# Interface replacements in a minibinder against an extensin-like domain protein

The target is an extensin-like C-terminal domain-containing protein from the Telluria group.

Target sequence: MPQPSAACKRALADATALCPNRNREADGLMGDSAHQQRKSDHNDGNAFDLTHDPESGVDCNLFSKLALLDFRVSYVIWNRQIYNADLAAKGWRPYTGKNGHTHHMHVSVRADLRDIGSPWPWASLES

Starting binder sequence: MTLRERLRRRLAEYRAAGKPMSPELYDEIFLLVAKLAGMTVEEAGRPRGLTDEEIERLERRAA

Here is the predicted structure of the unmutated complex.
Amino acid sequence: MPQPSAACKRALADATALCPNRNREADGLMGDSAHQQRKSDHNDGNAFDLTHDPESGVDCNLFSKLALLDFRVSYVIWNRQIYNADLAAKGWRPYTGKNGHTHHMHVSVRADLRDIGSPWPWASLES
Amino acid sequence: MTLRERLRRRLAEYRAAGKPMSPELYDEIFLLVAKLAGMTVEEAGRPRGLTDEEIERLERRAA
């Protein structure tokens, strides 16, 4: 069984350190049973879901942009759009999956960088 | 004023205003975080999610 990557664990830990009372109901590190029945970077521990909770300070409209500053990021899905770092010239594009990702954002990390547990950009939002 | 102090001030101004964060504020915060990480506006913007128009606007404001 693969373990969640250090990069993905750190991303959620940084969000919790910034916003200790944040809503985590839509968080994910490993896939649920539906993810396990299809290909997903969650199944390899190379993705995380971060709950959208603007009232606590975790506004995915901001955090999805900040995630793209991180060199470990392969792609981001948020609010019916996807940004693939390998296709940066295309920018944000409509995401056609059934889950619109309006209650959380999905971030996939590059497999060869999964073990790098350095801080994520939202750690810079501390007061 | 340091970049970190600018970031804190912009966040404090937003919180005090009591309004939803505007798209422009998201872009300003994004830029400040990128600068704290040592990135240029172009390095942060064009390959990572801002349009050319957004980058040009932010560069003019940052100058």
């Amino acid at each position: 069984m693969p373990q969640p990557s250090a990069a993905c664990k750190r991303a959620l830990a940084d969000a919790t350190a910034l916003c200790p009372n944040r809503n985590r109901e839509a968080d994910g590190l490993m896939g649920d049973s539906a993810h396990q029945q299809r290909k997903s970077d969650h199944n390899d521990g190379n993705a995380f879901d971060l709950t959208h909770d603007p009232e606590s300070g975790v506004d995915c409209n901001l955090f999805s942009k900040l995630a793209l500053l991180d060199f470990r990021v392969s792609y981001v899905i948020w609010n019916r759009q996807i940004y693939n770092a390998d296709l940066a010239a295309k920018g944000w594009r409509p995401y056609t999956g059934k889950n619109g990702h309006t209650h959380h954002m999905h971030v996939s990390v590059r497999a060869d960088l999964r073990d790098i547990g350095s801080p994520w950009p939202w750690a810079s939002l501390e007061s | 004023m340091t970049l970190r102090e600018r970031l804190r001030r912009r966040l404090a101004e937003y919180r005090a205003a009591g309004k939803p964060m505007s798209p422009e504020l998201y872009d300003e915060i994004f830029l400040l975080v990128a600068k704290l990480a040592g990135m240029t506006v172009e390095e942060a913007g064009r390959p990572r999610g801002l349009t050319d128009e957004e980058i040009e606007r932010l560069e003019r404001r940052a100058a």

All structures and changes in binding described here are computed predictions, not measurements.

## Binder contacts around target L68 and L125

The first candidate applies R4Y+R48Q to the starting design, which serves as the initial baseline. In binder helix 1, R4 forms a salt bridge with target E126. In helix 3, R48 rests against target L68, hydrogen bonds to that residue's backbone, and uses its own backbone to bond to target Y83. The predicted effect is negative. The model cannot place this candidate reliably, and either lost arginine could be responsible.

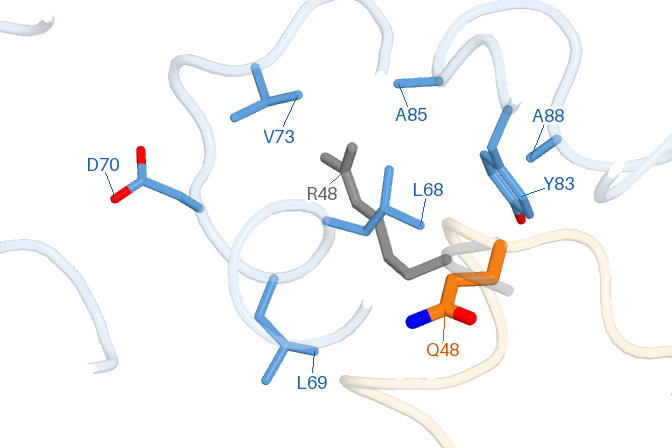
R48Q is shown near target L68, D70 and Y83, with the old side chain in gray, the new one in orange and target residues in blue. In every panel, a dashed line is a polar contact in that particular model; the text follows the consensus of the predictions, so the two can differ.

L7A+R48N changes the same helix 3 arginine together with binder L7, which lies against target S124 and L125. The pair is predicted to diminish binding. No dependable complex emerges, although both side chains are shorter and may fail to reach their former partners.

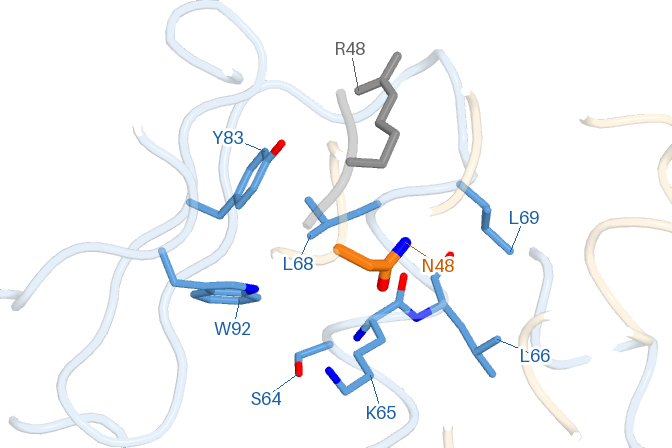
R48N is overlaid on the baseline pose beside target K65, L68 and Y83.

R48A alone removes the side chain that reaches the backbone of target L68. This candidate underperforms in silico. Its placement is uncertain, but the single replacement suggests that the arginine side chain supports this baseline, plausibly by donating a hydrogen bond that alanine cannot.

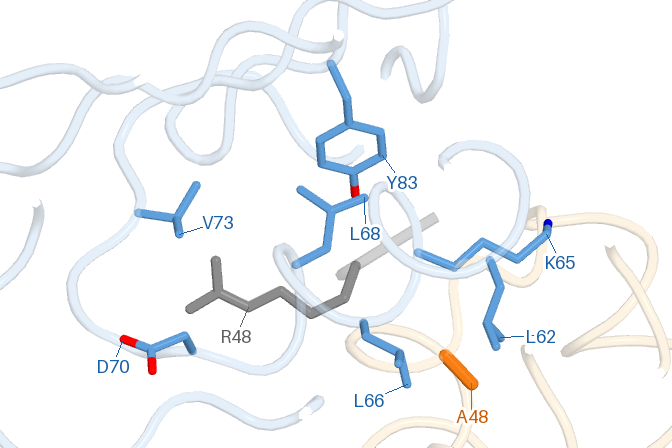
R48A is overlaid on the baseline pose near target K65, L68 and D70.

P47R replaces the neighboring binder proline, whose backbone hydrogen bonds to target Y83. By the model, the candidate is less likely to bind. There are no trustworthy contacts to explain the result, though losing the rigidity of proline may carry a cost in this sequence.

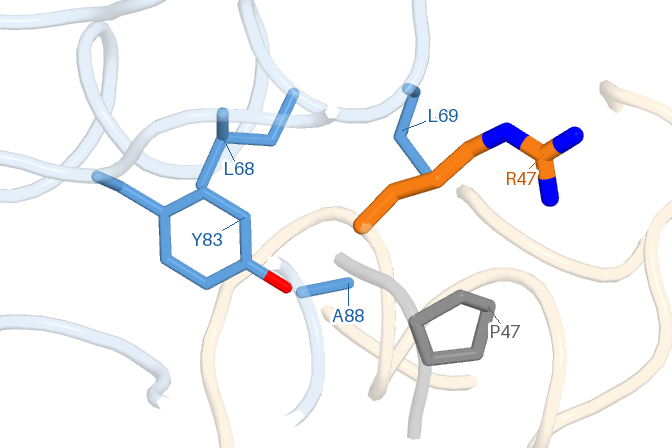
P47R is superimposed on the baseline pose alongside target L68, L69 and Y83.

L7F+V33L enlarges two hydrophobic binder residues: L7, next to target S124 and L125, and V33 in helix 2, which touches target L66, L69, P121 and S124. The predicted effect on binding is negative. The bound arrangement is unresolved, so crowding at either site is only a possibility.

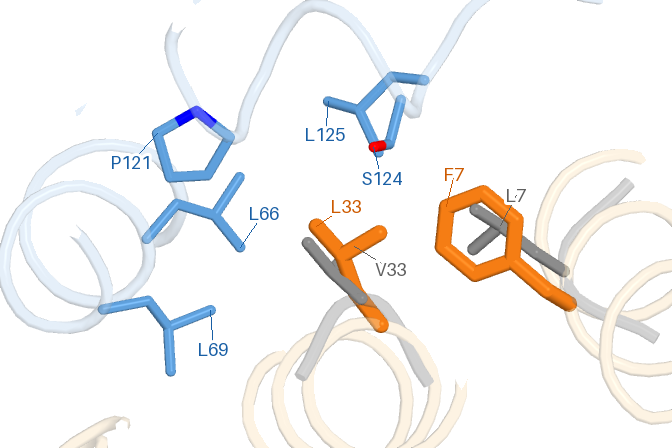
L7F and V33L are overlaid on the baseline pose among target L66, L69, P121, S124 and L125.

V33A+R48L trims that same valine and puts a nonpolar side chain in place of the arginine bonded to target L68. The combination underperforms in silico, leaving the starting design as the baseline. No reliable pose results. Leucine cannot supply the arginine's side-chain hydrogen bond, but its effect is not separable from that of V33A.

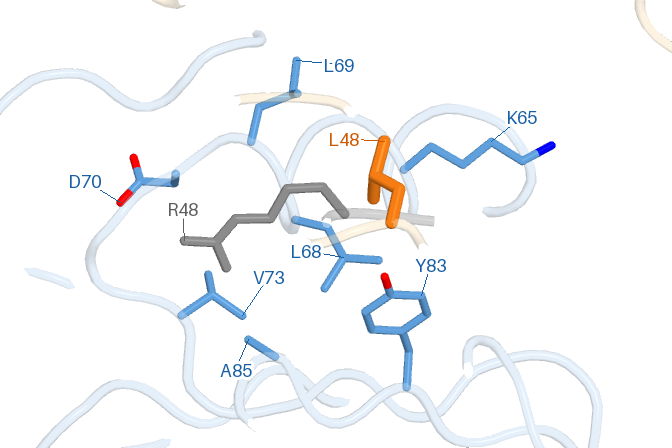
R48L is shown with target K65, L68, L69 and Y83.

## Helix 2 beside target N61, L62 and K65

Y26Q+P47R combines replacements in helices 2 and 3. Binder Y26 hydrogen bonds to target D59 and lies against D59, N61, L62 and K65, while the backbone of binder P47 bonds to target Y83. The pair is predicted to boost binding greatly and becomes the baseline.

Binder Q26 stays against target N61, L62 and K65 and forms a hydrogen bond with K65. Binder R47 keeps the bond to target Y83, touches F71, and reaches the backbones of L68 and D70. Binder R48 gives up its bond to target L68 and now sits near the like charge of K65. Arginine is well suited to bonding with backbone carbonyls, yet P47R alone is unfavorable, so its fit appears to depend on the smaller, more flexible glutamine at position 26.

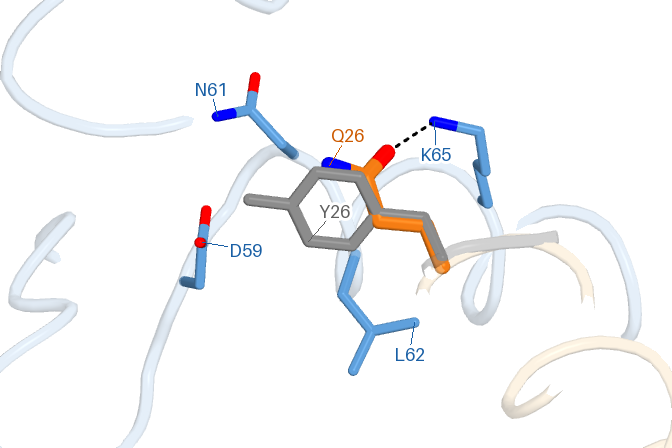
Y26Q is shown beside target D59, N61, L62 and K65.

R15I+Q26Y replaces binder R15, which only grazes target L125, and exchanges the glutamine bonded to target K65 for tyrosine. The model rates this candidate much less likely to bind and cannot settle on its position. The result agrees with the earlier pairing of Y26 with R47, although R15I may also contribute.

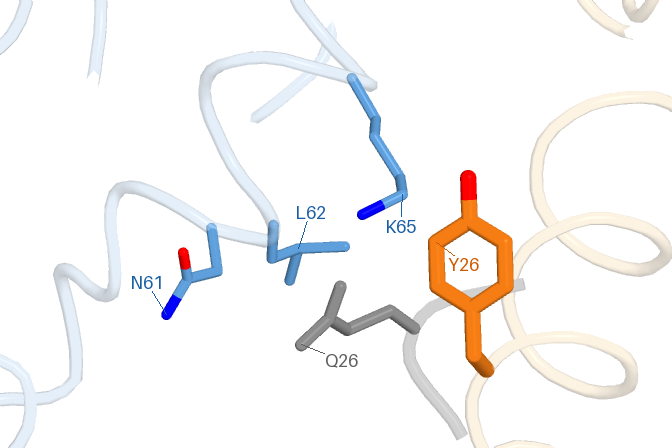
Q26Y is overlaid on the baseline pose next to target N61, L62 and K65.

## The surface formed by target K65, L68 and L69

V33G+R48V removes the binder valine side chain facing target L66, L69, P121 and S124, and replaces the arginine that lies against target K65. The predicted effect is positive, and both replacements are carried forward.

The binder shifts, leaving G33 in marginal contact with target L69 and P121. Binder V48 nestles against target K65, L68 and L69, and its backbone bonds to target W92. In helix 1, Y14 gains a hydrogen bond to the backbone of target S56 and R15 a salt bridge with target E126, while L11 leaves target L125. Exchanging charge repulsion for hydrophobic contact plausibly helps, especially now that R47 bonds to the target backbone, but neither replacement is tested alone.

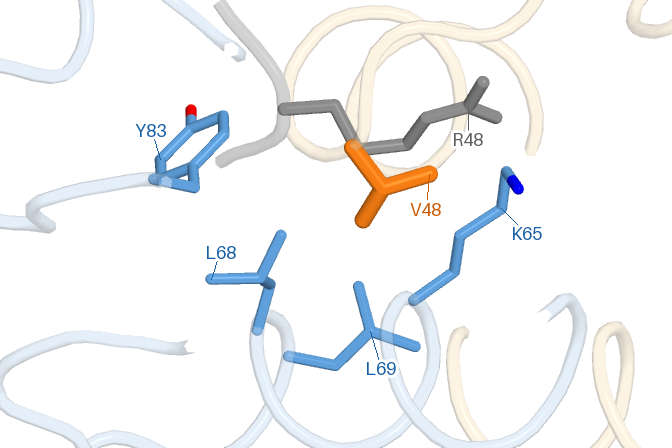
R48V is shown against target K65, L68, L69 and Y83.

M21R+V48A alters a binder loop methionine that touches target L18 and G57, and shortens the valine on target K65, L68 and L69. Predicted binding is essentially unchanged, so the baseline stays. In a shifted pose, R21 bonds to the backbone of target P54, while A48 retains only the contact with target K65 and the backbone bond to W92. Contacts gained in the loop and helix 1 may offset those lost.

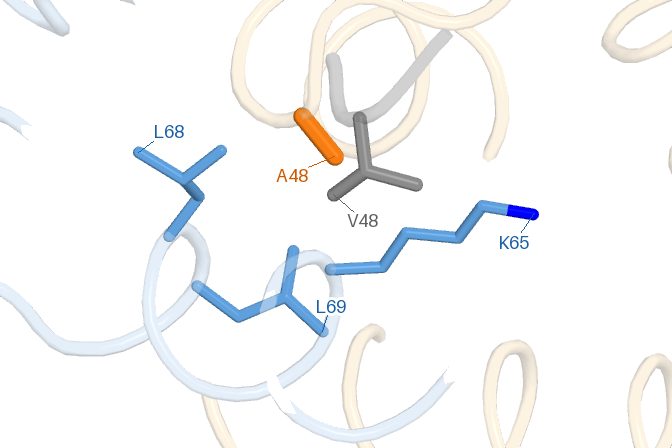
V48A is shown with target K65, L68 and L69.

A44L enlarges a helix 3 alanine that makes only slight contact with target L69. The replacement is predicted to diminish binding sharply. No credible complex is available to inspect, but there may be too little room here for leucine.

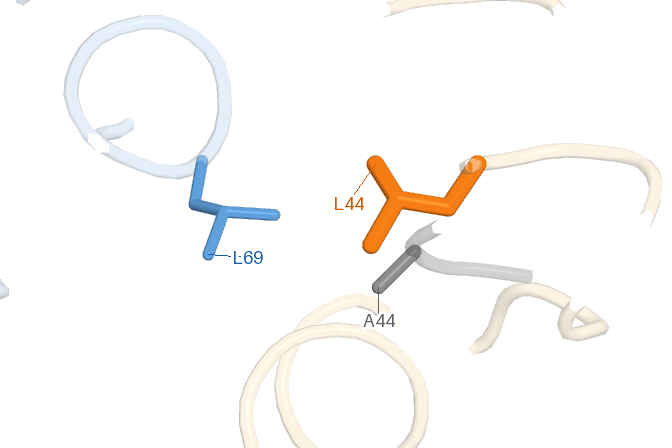
A44L is shown next to target L69.

V48I adds one carbon to the binder valine that contacts target K65, L68 and L69 and bonds through its backbone to target W92. In silico, it underperforms by a wide margin. I48 still touches target K65 and L68 but loses L69 and the W92 bond, and binder L50 separates from target K65. The extra bulk may displace the binder backbone, since the smaller valine and alanine both preserve that bond.

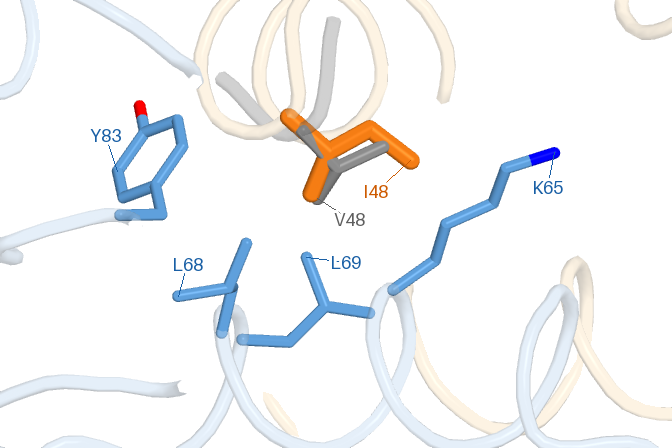
V48I is shown among target K65, L68, L69 and Y83.

## Helices 2 and 3 at target L62, Y83 and L125

I29Y+L32K changes two hydrophobic residues of helix 2, with I29 touching target L66 and L32 touching target L125. By the model, this candidate is less likely to bind. Y29 reaches target L18, L62 and L125, and K32 bonds to the backbones of target S124 and L125. However, binder L7 loses target L125, binder Y14 loses target S56, and binder M21 moves from target L18 to L62. Those changes, or the cost of partly burying polar groups, may outweigh the new contacts.

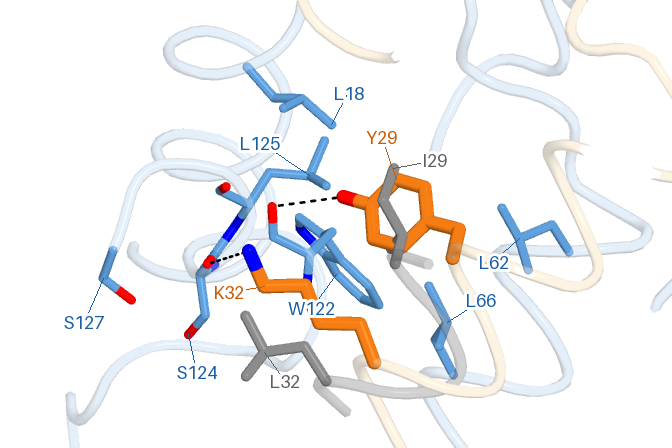
I29Y and L32K are shown with target L18, L62, L66, S124 and L125.

Q26M+R47F makes two polar binder positions nonpolar. In the current baseline, Q26 lies against target L62, and R47 bonds to the backbone of target L68 and, through its own backbone, to target Y83. The predicted effect is strongly negative. The model gives no dependable arrangement, and lost hydrogen bonding capacity at either position could be the cause.

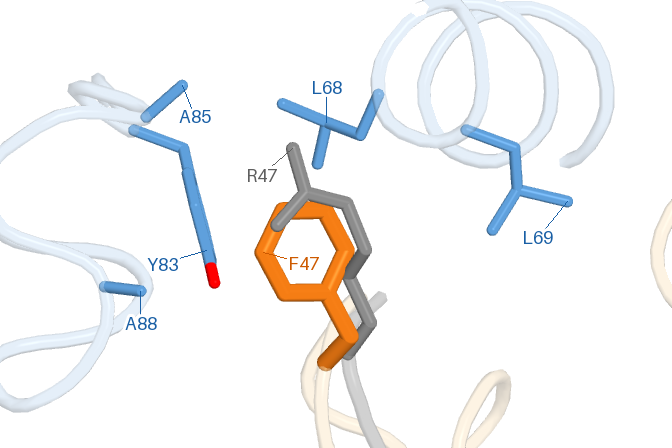
R47F is shown near target L68, L69, Y83 and A85.

R47F by itself removes the arginine bonded to target L68 while retaining binder Q26. This candidate is also much less likely to bind, by the model, so a large loss does not require Q26M. Its pose is uncertain, but a likely reason is that a phenyl ring cannot replace arginine as a hydrogen bond donor to the target backbone.

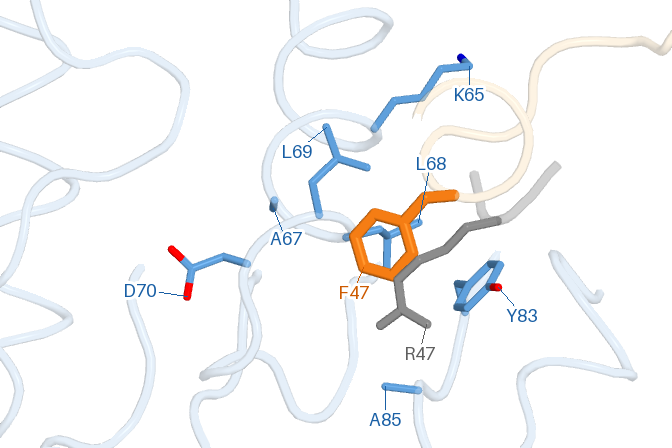
R47F is superimposed on the baseline pose beside target L68, D70 and Y83.

L32F places an aromatic ring at the helix 2 position where leucine touches target L125. It is predicted to boost binding substantially and enters the baseline. F32 covers both target S124 and L125, probably because its broad ring offers more nonpolar surface. Other contacts rearrange and may contribute: binder R15 trades its salt bridge with target E126 for contact with C19 and S56, and binder P20 meets target P54.

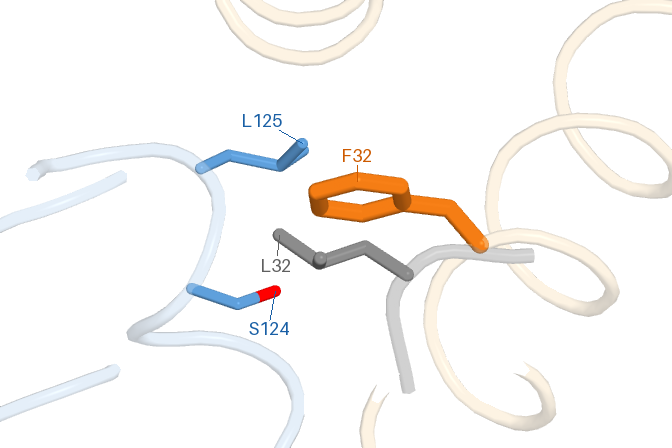
L32F is shown against target S124 and L125.

F32Y adds a hydroxyl to the binder ring lying on target S124 and L125. The predicted effect is neutral, and the baseline keeps phenylalanine. Y32 touches the same residues without a new hydrogen bond, which suggests that the ring supplies the useful contact.

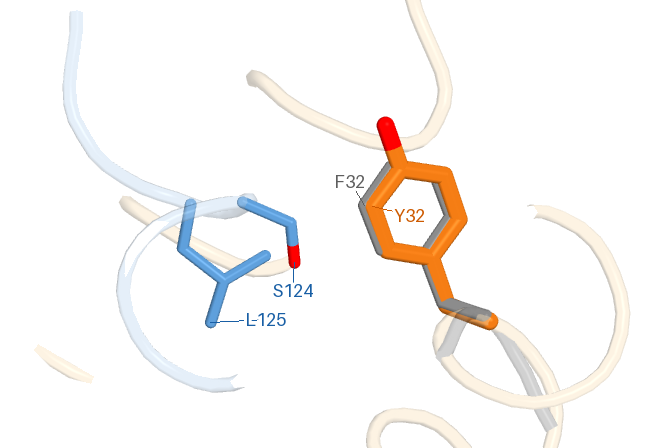
F32Y is shown beside target S124 and L125.

## The interface as a whole

The best design overall carries Y26Q+L32F+V33G+P47R+R48V and far outperforms the starting design in silico.

Final binder sequence: MTLRERLRRRLAEYRAAGKPMSPELQDEIFLFGAKLAGMTVEEAGRRVGLTDEEIERLERRAA

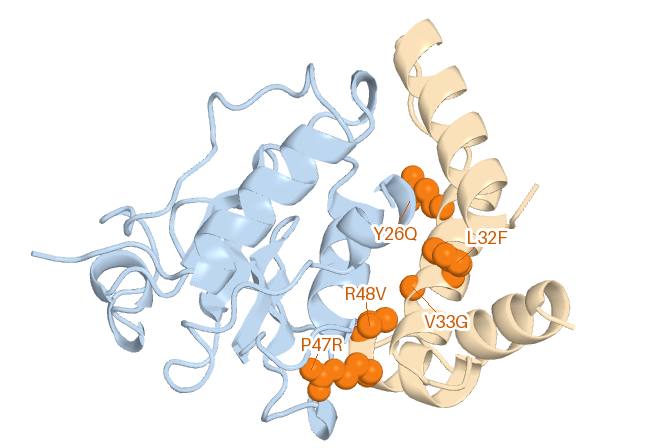
The final complex is shown with the target in pale blue, the binder in pale orange and the side chains that differ from the start as orange spheres.

The predictions favor a binder that covers the target's exposed leucines with closely fitting nonpolar side chains and adds hydrogen bonds to the nearby target backbone. Binder L7, I29 and F32 gather around target L125, and an aromatic ring, either phenylalanine or tyrosine, is preferred at position 32. Binder L11 covers target L18, binder M21 and I29 meet target L62, and binder F30 lies across target K65 and L69. Binder R4, R8 and R15 bond to the backbones of target S127, L125 and L18, respectively, although their individual contributions are not isolated.

In helix 3, the model favors arginine at position 47, where it reaches the backbones of target L68 and D70, provided it is paired with glutamine at position 26. With that pair present, valine at position 48, introduced together with glycine at 33, suits target K65, L68 and L69 and allows a backbone bond to target W92.

The predictions argue against phenylalanine at binder position 47, leucine at 44, isoleucine at 48, and tyrosine at 29 combined with lysine at 32. They also disfavor removing binder R48 while it still supplies the hydrogen bond to the backbone of target L68.